A tryptophan with a glutamate right beside it marks one helix of the binding site on this target, a DUF488 domain-containing protein from Candidatus Bipolaricaulota. The binder is a nanobody, numbered sequentially rather than by an antibody scheme. Every structure and outcome here is computed, and none is measured.

Target: MALRQTYLSMKSKLPPGAETVLVMRGRGNDDLAPAEELFHEFSELKGEFVPGCGYPSAIHYAWEKSDYERRFRSQIRANPRALARLKELADRATTRDIFLICYEGEDKPCHRHLLLEIAQEEFGAIVDPRPFRPAGDPNSP

Starting nanobody: QVQLVESGGALVQPGGSLRLSCAASGFTLNTYSARWYRQAPGKEREWVAGMFWLTGSTSYEDSVKGRFTISRDDARNTVYLQMNSLKPEDTAVYYCNVRSYDDYWGQGTQVTVSS

Structure prediction before any mutation:
């Protein structure tokens, strides 16, 4: 059992009884979502992206240009409520799989991956960052 | 004393291969995401490849995809860039960058691809 991750369109394919935690803004776990300033800057940078600029996607461009990793990690470490929530999830993940869920697919950077890293670093959480793949569907990506 | 040191840059013929190394001292890389950037003379520094720590997810700019591979060796505290099928357009100073709560840069290693 581990703290795991997936994305929103995969949520309906999770096994029955899988616990899910939506970590995008406005879904009940805002302490684990990017703060408004980072969120808005990231969104504006995605809109500035031009194909051929040297980044493989708008998300990669915005991630790098916003300094997202440092800003988000610092936000979480400076927020006792975020750390307490993440520790609670890490502790419960010892007895069940818990999926952190955001919008981005597996080939894009996303803060849900940073949350797994922080949980492991801060609390020794058992994490499984591998993409979830539904069993028995050979045509599923 | 935190240090990030690139090595492995050389002069190589088109079609050749090189492996760049980026060795960290004074901290452990296993909590950092890693990137390679490059800067050709008279041009701005551009992103080449990136790697996220836990997921092992890698991303590449379009002109190097399929030719370059970023990887890491936690036991050696080192990030690598394997560069295959090198072209004159790959000529640049290559910089290693790692990020977590901090942002560290190496001083660069020169790669020259020329016949």
């Amino acid at each position: 059992m581990a703290l795991r991750q997936t994305y929103l369109s995969m949520k309906s394919k999770l096994p029955p009884g899988a616990e899910t935690v939506l970590v995008m803004r406005g879904r009940g776990n805002d302490d684990l979502a990017p703060a408004e300033e980072l969120f808005h800057e990231f969104s504006e940078l995605k809109g500035e992206f031009v194909p051929g600029c040297g980044y493989p996607s708008a998300i990669h461009y915005a991630w790098e240009k916003s300094d997202y990793e440092r800003r988000f990690r610092s936000q979480i470490r400076a927020n006792p409520r975020a750390l307490a929530r993440l520790k609670e999830l890490a502790d419960r993940a010892t007895t069940r799989d818990i999926f952190l869920i955001c919008y981005e697919g597996e080939d894009k950077p996303c803060h849900r991956h940073l949350l797994l890293e922080i949980a492991q670093e801060e609390f020794g959480a058992i994490v499984d960052p591998r993409p979830f793949r539904p069993a028995g569907d050979p045509n599923s990506p | 004393q935190v240090q990030l040191v690139e090595s492995g840059g050389a002069l190589v013929q088109p079609g050749g291969s090189l492996r760049l190394s980026c060795a960290a001292s004074g901290f452990t890389l296993n909590t950092y995401s890693a990137r390679w950037y490059r800067q050709a003379p008279g041009k701005e520094r551009e992103w080449v490849a990136g790697m996220f720590w836990l997921t092992g997810s890698t991303s590449y700019e379009d002109s190097v995809k399929g030719r370059f591979t970023i990887s890491r060796d936690d036991a050696r505290n080192t990030v690598y860039l394997q560069m295959n099928s090198l072209k004159p357009e790959d000529t640049a100073v290559y910089y290693c960058n790692v990020r977590s709560y901090d942002d560290y840069w190496g001083q660069g290693t020169q790669v020259t691809v020329s016949s």

Each design makes swaps in the reference, the best nanobody so far, which at first is the starting sequence.

What happens with R35M, F52L and S100N? The design is predicted to bind far more weakly, with no reliable pose. In the reference, CDR1's Arg35 forms salt bridges with target Glu64 and Glu69, CDR2's Phe52 rests on target Trp63 and Pro109, and CDR3's Ser100 only grazes the surface. Neutral methionine cannot form salt bridges, a plausible but unisolated cause.

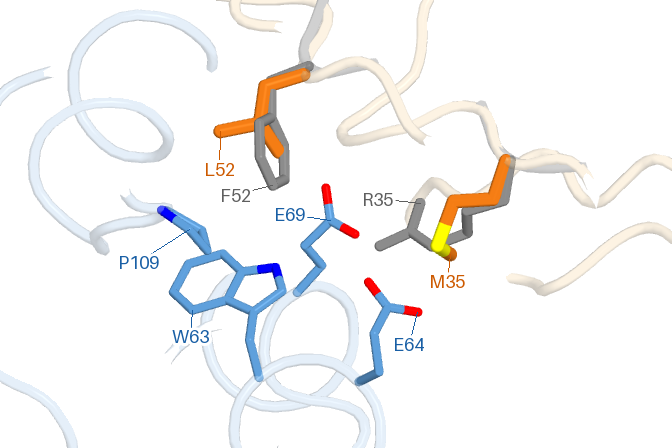
F52L and R35M overlaid on the reference pose, with old side chains gray, new ones orange and target Trp63, Glu64, Glu69 and Pro109 blue. Throughout, dashed lines are the polar contacts of just the one model drawn; the discussion ignores those that don't recur across predictions.

How do T31I, L54F and S59L fare? They are far inferior by the score, leaving the pose uncertain. The original Thr31 touches target Glu121, Leu54 lies against target Leu116, Glu117 and Pro129, and Ser59 hydrogen-bonds to target His60. All three replacements are bulkier, so crowding is possible.

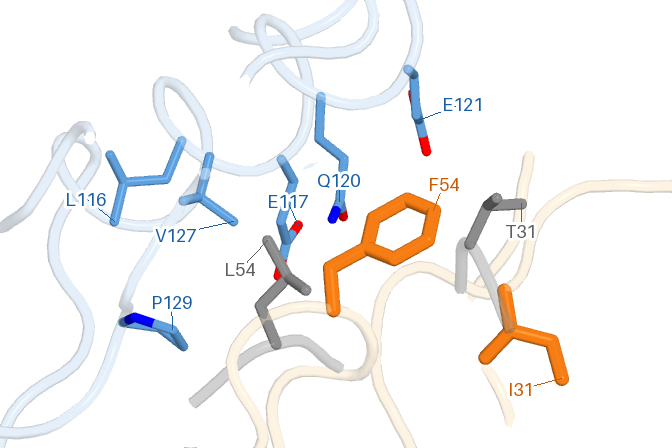
L54F and T31I near target Leu116, Glu117, Glu121 and Pro129.

What of T31A, R35Y and S100L? Together they are predicted to weaken binding greatly, and no dependable pose emerges. Tyrosine, like methionine, removes the positive charge facing target Glu64 and Glu69, though the other swaps may contribute.

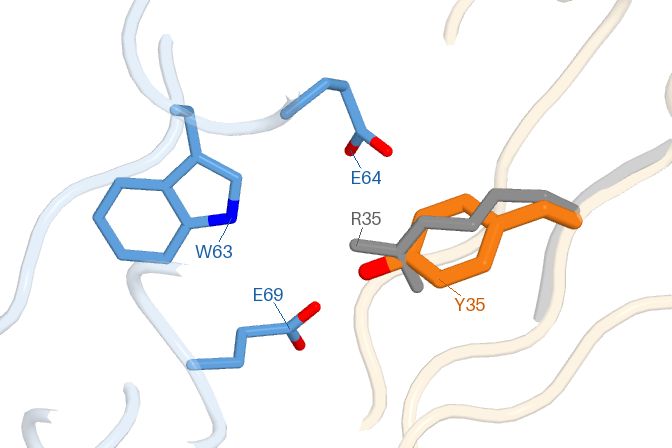
R35Y overlaid on the reference pose, beside target Trp63, Glu64 and Glu69.

And R35G with W53F and S57A? This combination is predicted to be very harmful, with the placement unresolved. In CDR2, Trp53 originally leans on target Glu117 and Ser57 brushes target Glu106. Glycine deletes the Arg35 side chain, again implicating the salt bridges without testing them alone.

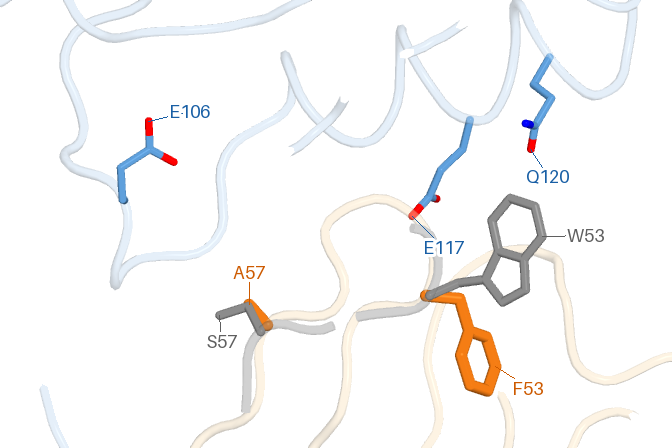
W53F and S57A overlaid on the reference pose, near target Glu106 and Glu117.

What does L54V do alone? Predicted binding becomes far weaker, and the pose is unreliable. Leu54 reaches target Leu116 and Pro129 while its backbone hydrogen-bonds to target Glu117. Valine is also hydrophobic but is shorter and branches nearer the backbone, so shape probably matters.

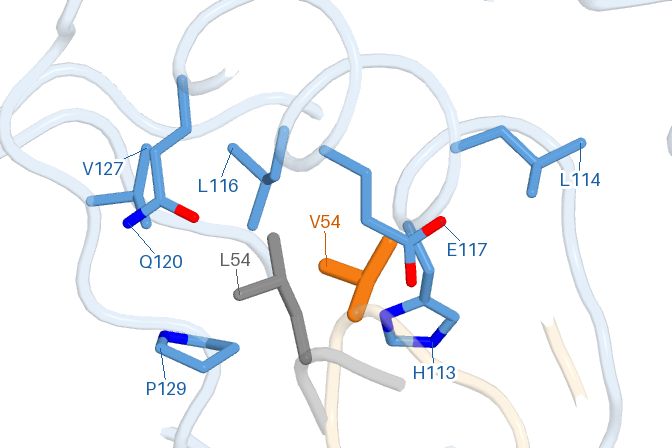
L54V overlaid on the reference pose, among target Leu116, Glu117 and Pro129.

Where do T31L, L54Q and S57R lead? The result is far inferior by the score, without a trustworthy pose. Glutamine puts a polar amide where leucine meets the target's nonpolar Leu116 and Pro129. That may be costly, but the larger side chains at binder positions 31 and 57 could be too.

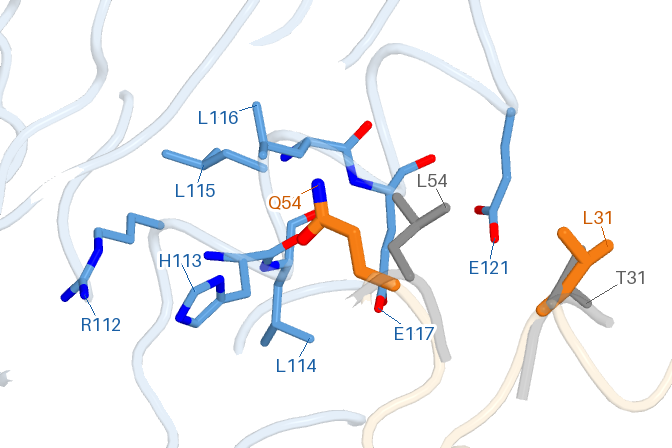
L54Q and T31L overlaid on the reference pose, near target Leu116, Glu117 and Glu121.

What about T55V in CDR2? It is predicted to be harmless, scoring about level, and the reference stays. Valine resembles threonine in shape and keeps the contact with target Pro129, so the hydroxyl seems dispensable. Elsewhere, binder Trp53 gains target Trp63 and Leu114, while binder Thr31 loses target Glu121.

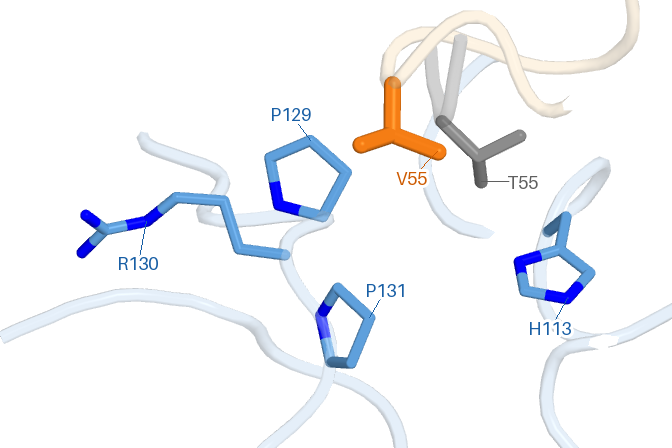
T55V beside target His113 and Pro129.

How does CDR3 respond to Y101F and D103N? The pair is predicted to weaken binding sharply, and the pose becomes doubtful. In the reference, Tyr101 lies along target Arg73, Ser74 and Arg77, and Asp103 touches target Arg70 near the like-charged Asp67. Losing either the hydroxyl or the negative charge could matter among these arginines.

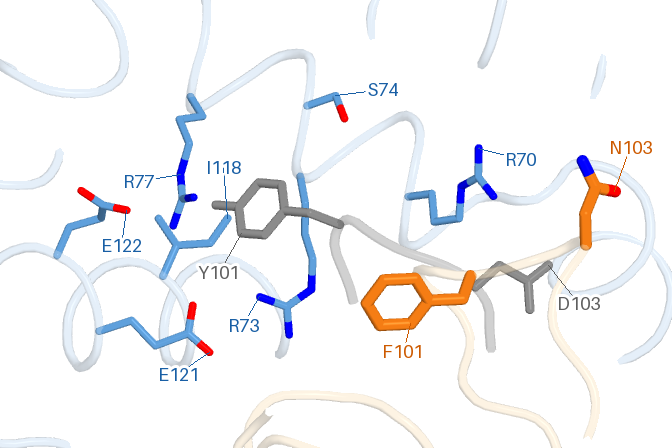
Y101F and D103N overlaid on the reference pose, near target Arg70, Arg73 and Arg77.

What follows from Y32H in CDR1? The design is superior by the score and becomes the reference. Neither side chain steadily touches the target, so the effect is presumably indirect. Binder Trp53 gains target Trp63 and Leu114, Leu54 gains target Gln120, and Asp103 no longer sits close to target Asp67.

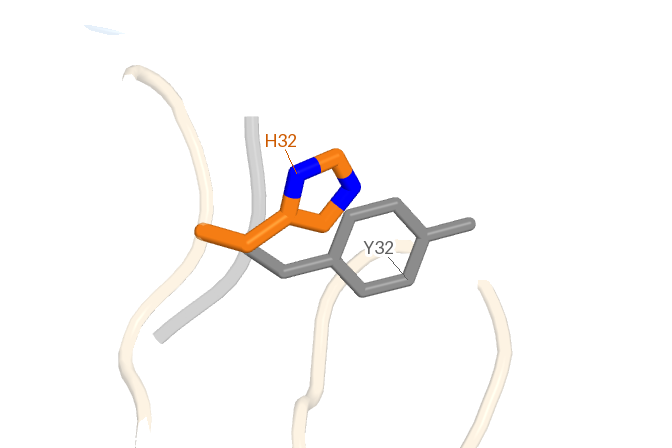
Y32H, with no target residue close enough to be drawn.

What do F52M and S57L bring? This design is predicted to bind more tightly, and both swaps carry forward. Phe52, by now only skimming target Glu64 and Glu69, gives way to a flexible methionine against target Pro109 and His113. Where serine grazed target Glu106, leucine covers the target loop of Asp107, Lys108 and Pro109. Added nonpolar contact probably helps, though neither swap can claim sole credit.

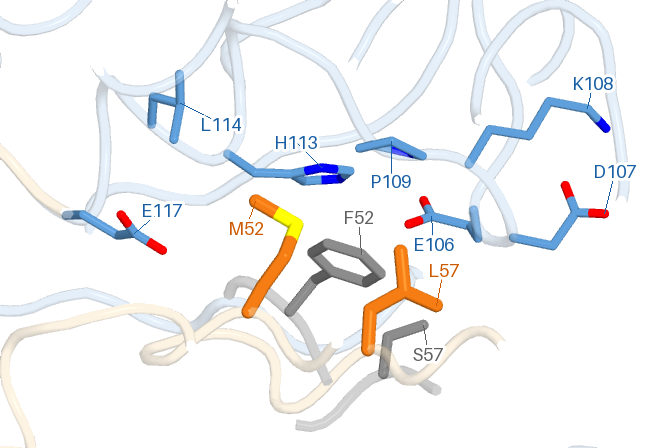
F52M and S57L near target Asp107, Lys108, Pro109 and His113.

How do W53I, T55V and D103S work out? They are predicted to be helpful, and all enter the reference. Ile53 gives up tryptophan's hydrogen bond to target Glu117, and Ser103 gives up aspartate's contact with target Arg70. Val55 keeps target His113 and adds Pro129. Meanwhile binder Asn30 hydrogen-bonds to target Gln120, and the Thr31 backbone to target Arg73. Removing the bulky tryptophan may let CDR1 settle closer.

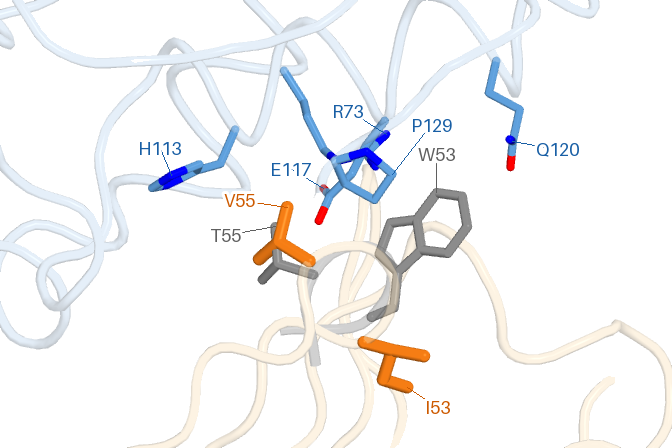
T55V and W53I near target His113, Glu117 and Pro129.

What comes of L57F and Y101H? Binding is predicted to be much weaker. Phe57 touches the same loop residues as leucine. His101 contacts and hydrogen-bonds to target Arg77, but loses tyrosine's contacts with target Arg73 and Glu121 and its hydrogen bond to Glu122. The shorter reach is a likely cause, although phenylalanine may share the blame.

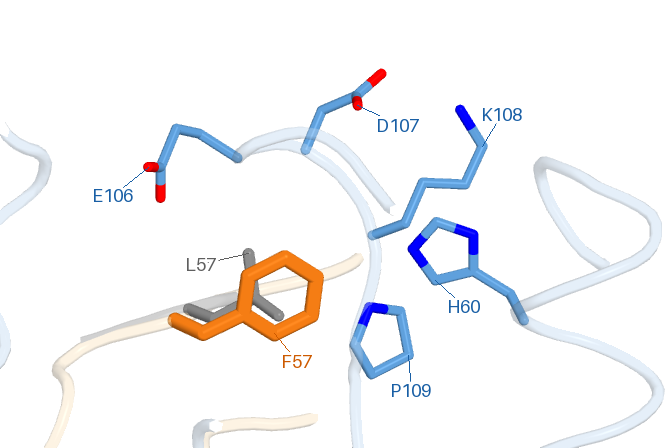
L57F beside target Asp107, Lys108 and Pro109.

And L57W by itself? The swap is predicted to be very harmful. Tryptophan keeps target Lys108 and Pro109 but trades Asp107 for His113. The binder's framework gains contacts with target Glu64, yet Asn30 and Thr31 lose their hydrogen bonds to target Gln120 and Arg73. The large ring may shift the whole nanobody.

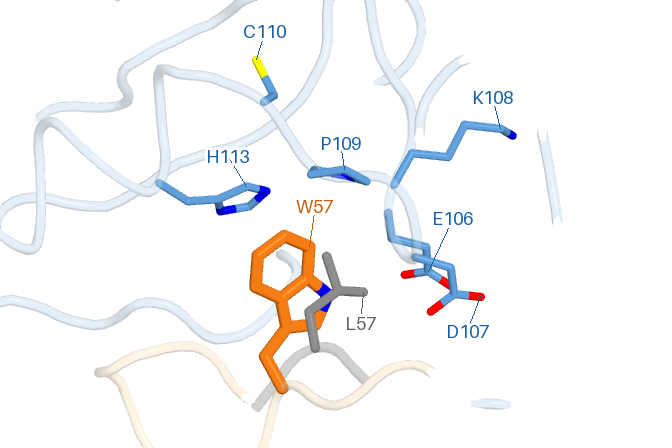
L57W beside target Lys108, Pro109 and His113.

What is the effect of S33P, S100T and Y101F? The design is far inferior by the score and has no settled pose. Proline lacks the hydroxyl with which binder Ser33 bonds to target Glu69, and phenylalanine lacks the one Tyr101 presumably offers target Glu122. Threonine adds bulk where Ser100 meets target Arg73. Any of these could be responsible.

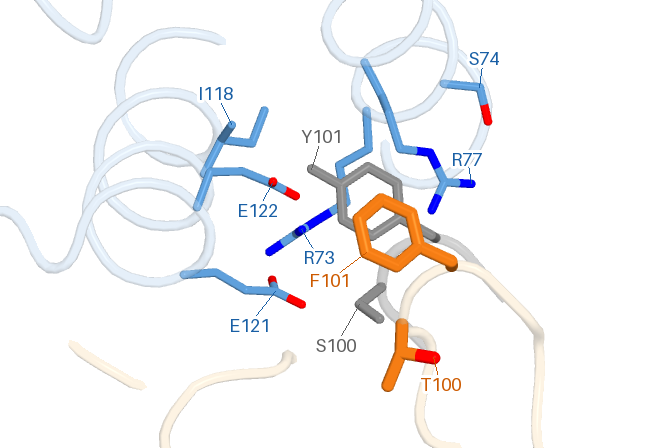
Y101F and S100T overlaid on the reference pose, near target Arg73, Arg77 and Glu122.

How does L54V behave in the current reference? It is predicted to weaken binding, less drastically than before, and the reference stands. Valine keeps target Glu117 and picks up Pro129, but loses Leu116 and Val127. The hydrogen bonds from binder Asn30 and the Thr31 backbone also disappear. Leucine's longer reach again seems to matter.

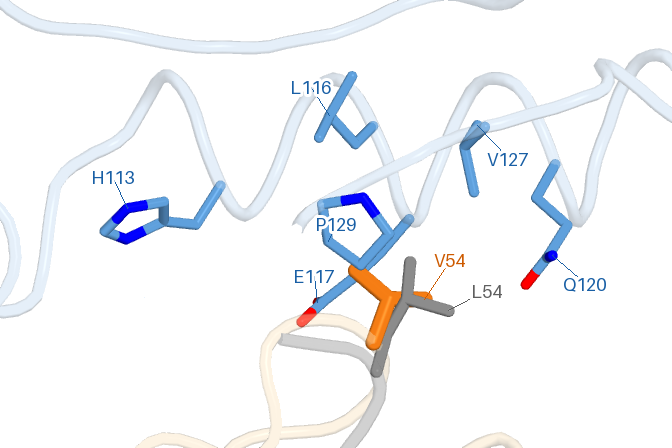
L54V among target Leu116, Glu117, Val127 and Pro129.

The best design overall carries Y32H, F52M, W53I, T55V, S57L and D103S. It is far superior to the start by the score, and its modelled interface is confident.

Final nanobody: QVQLVESGGALVQPGGSLRLSCAASGFTLNTHSARWYRQAPGKEREWVAGMMILVGLTSYEDSVKGRFTISRDDARNTVYLQMNSLKPEDTAVYYCNVRSYDSYWGQGTQVTVSS

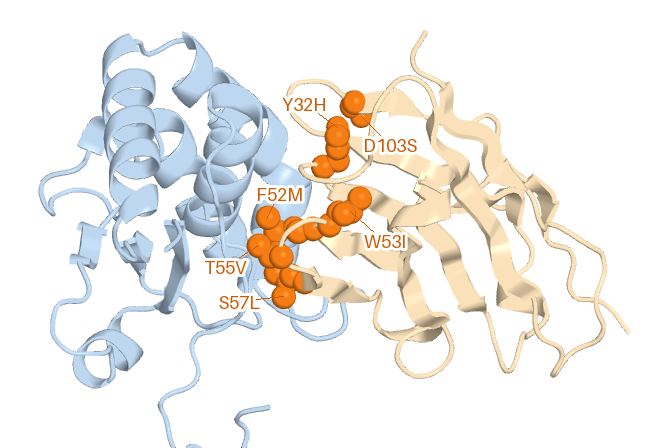
The final complex, with the target pale blue, the binder pale orange and side chains that differ from the start as orange spheres.

The predictions favor a binder that meets the target's Glu64 and Glu69 with positive charge, from Arg35 and Arg99, and with Ser33's hydroxyl. CDR2 does best with medium-sized nonpolar side chains: Met52 against target Trp63, Pro109, His113 and Leu114, Leu54 against target Leu116 and Val127, and Leu57 on the target loop ending at Pro109. Val55 covers target Pro129, though threonine scores similarly in the single comparison. Tyr101 supplies a long, polar-tipped ring from target Arg73 to Glu122, while the small polar Asn30 and Thr31 bond to target Gln120 and Glu121. Framework Trp47 rests on target Tyr55 and Pro56.

The predictions argue most directly against valine at binder position 54 and tryptophan at 57. They also discourage replacing Arg35 or Tyr101, though those swaps appear only in combination with others.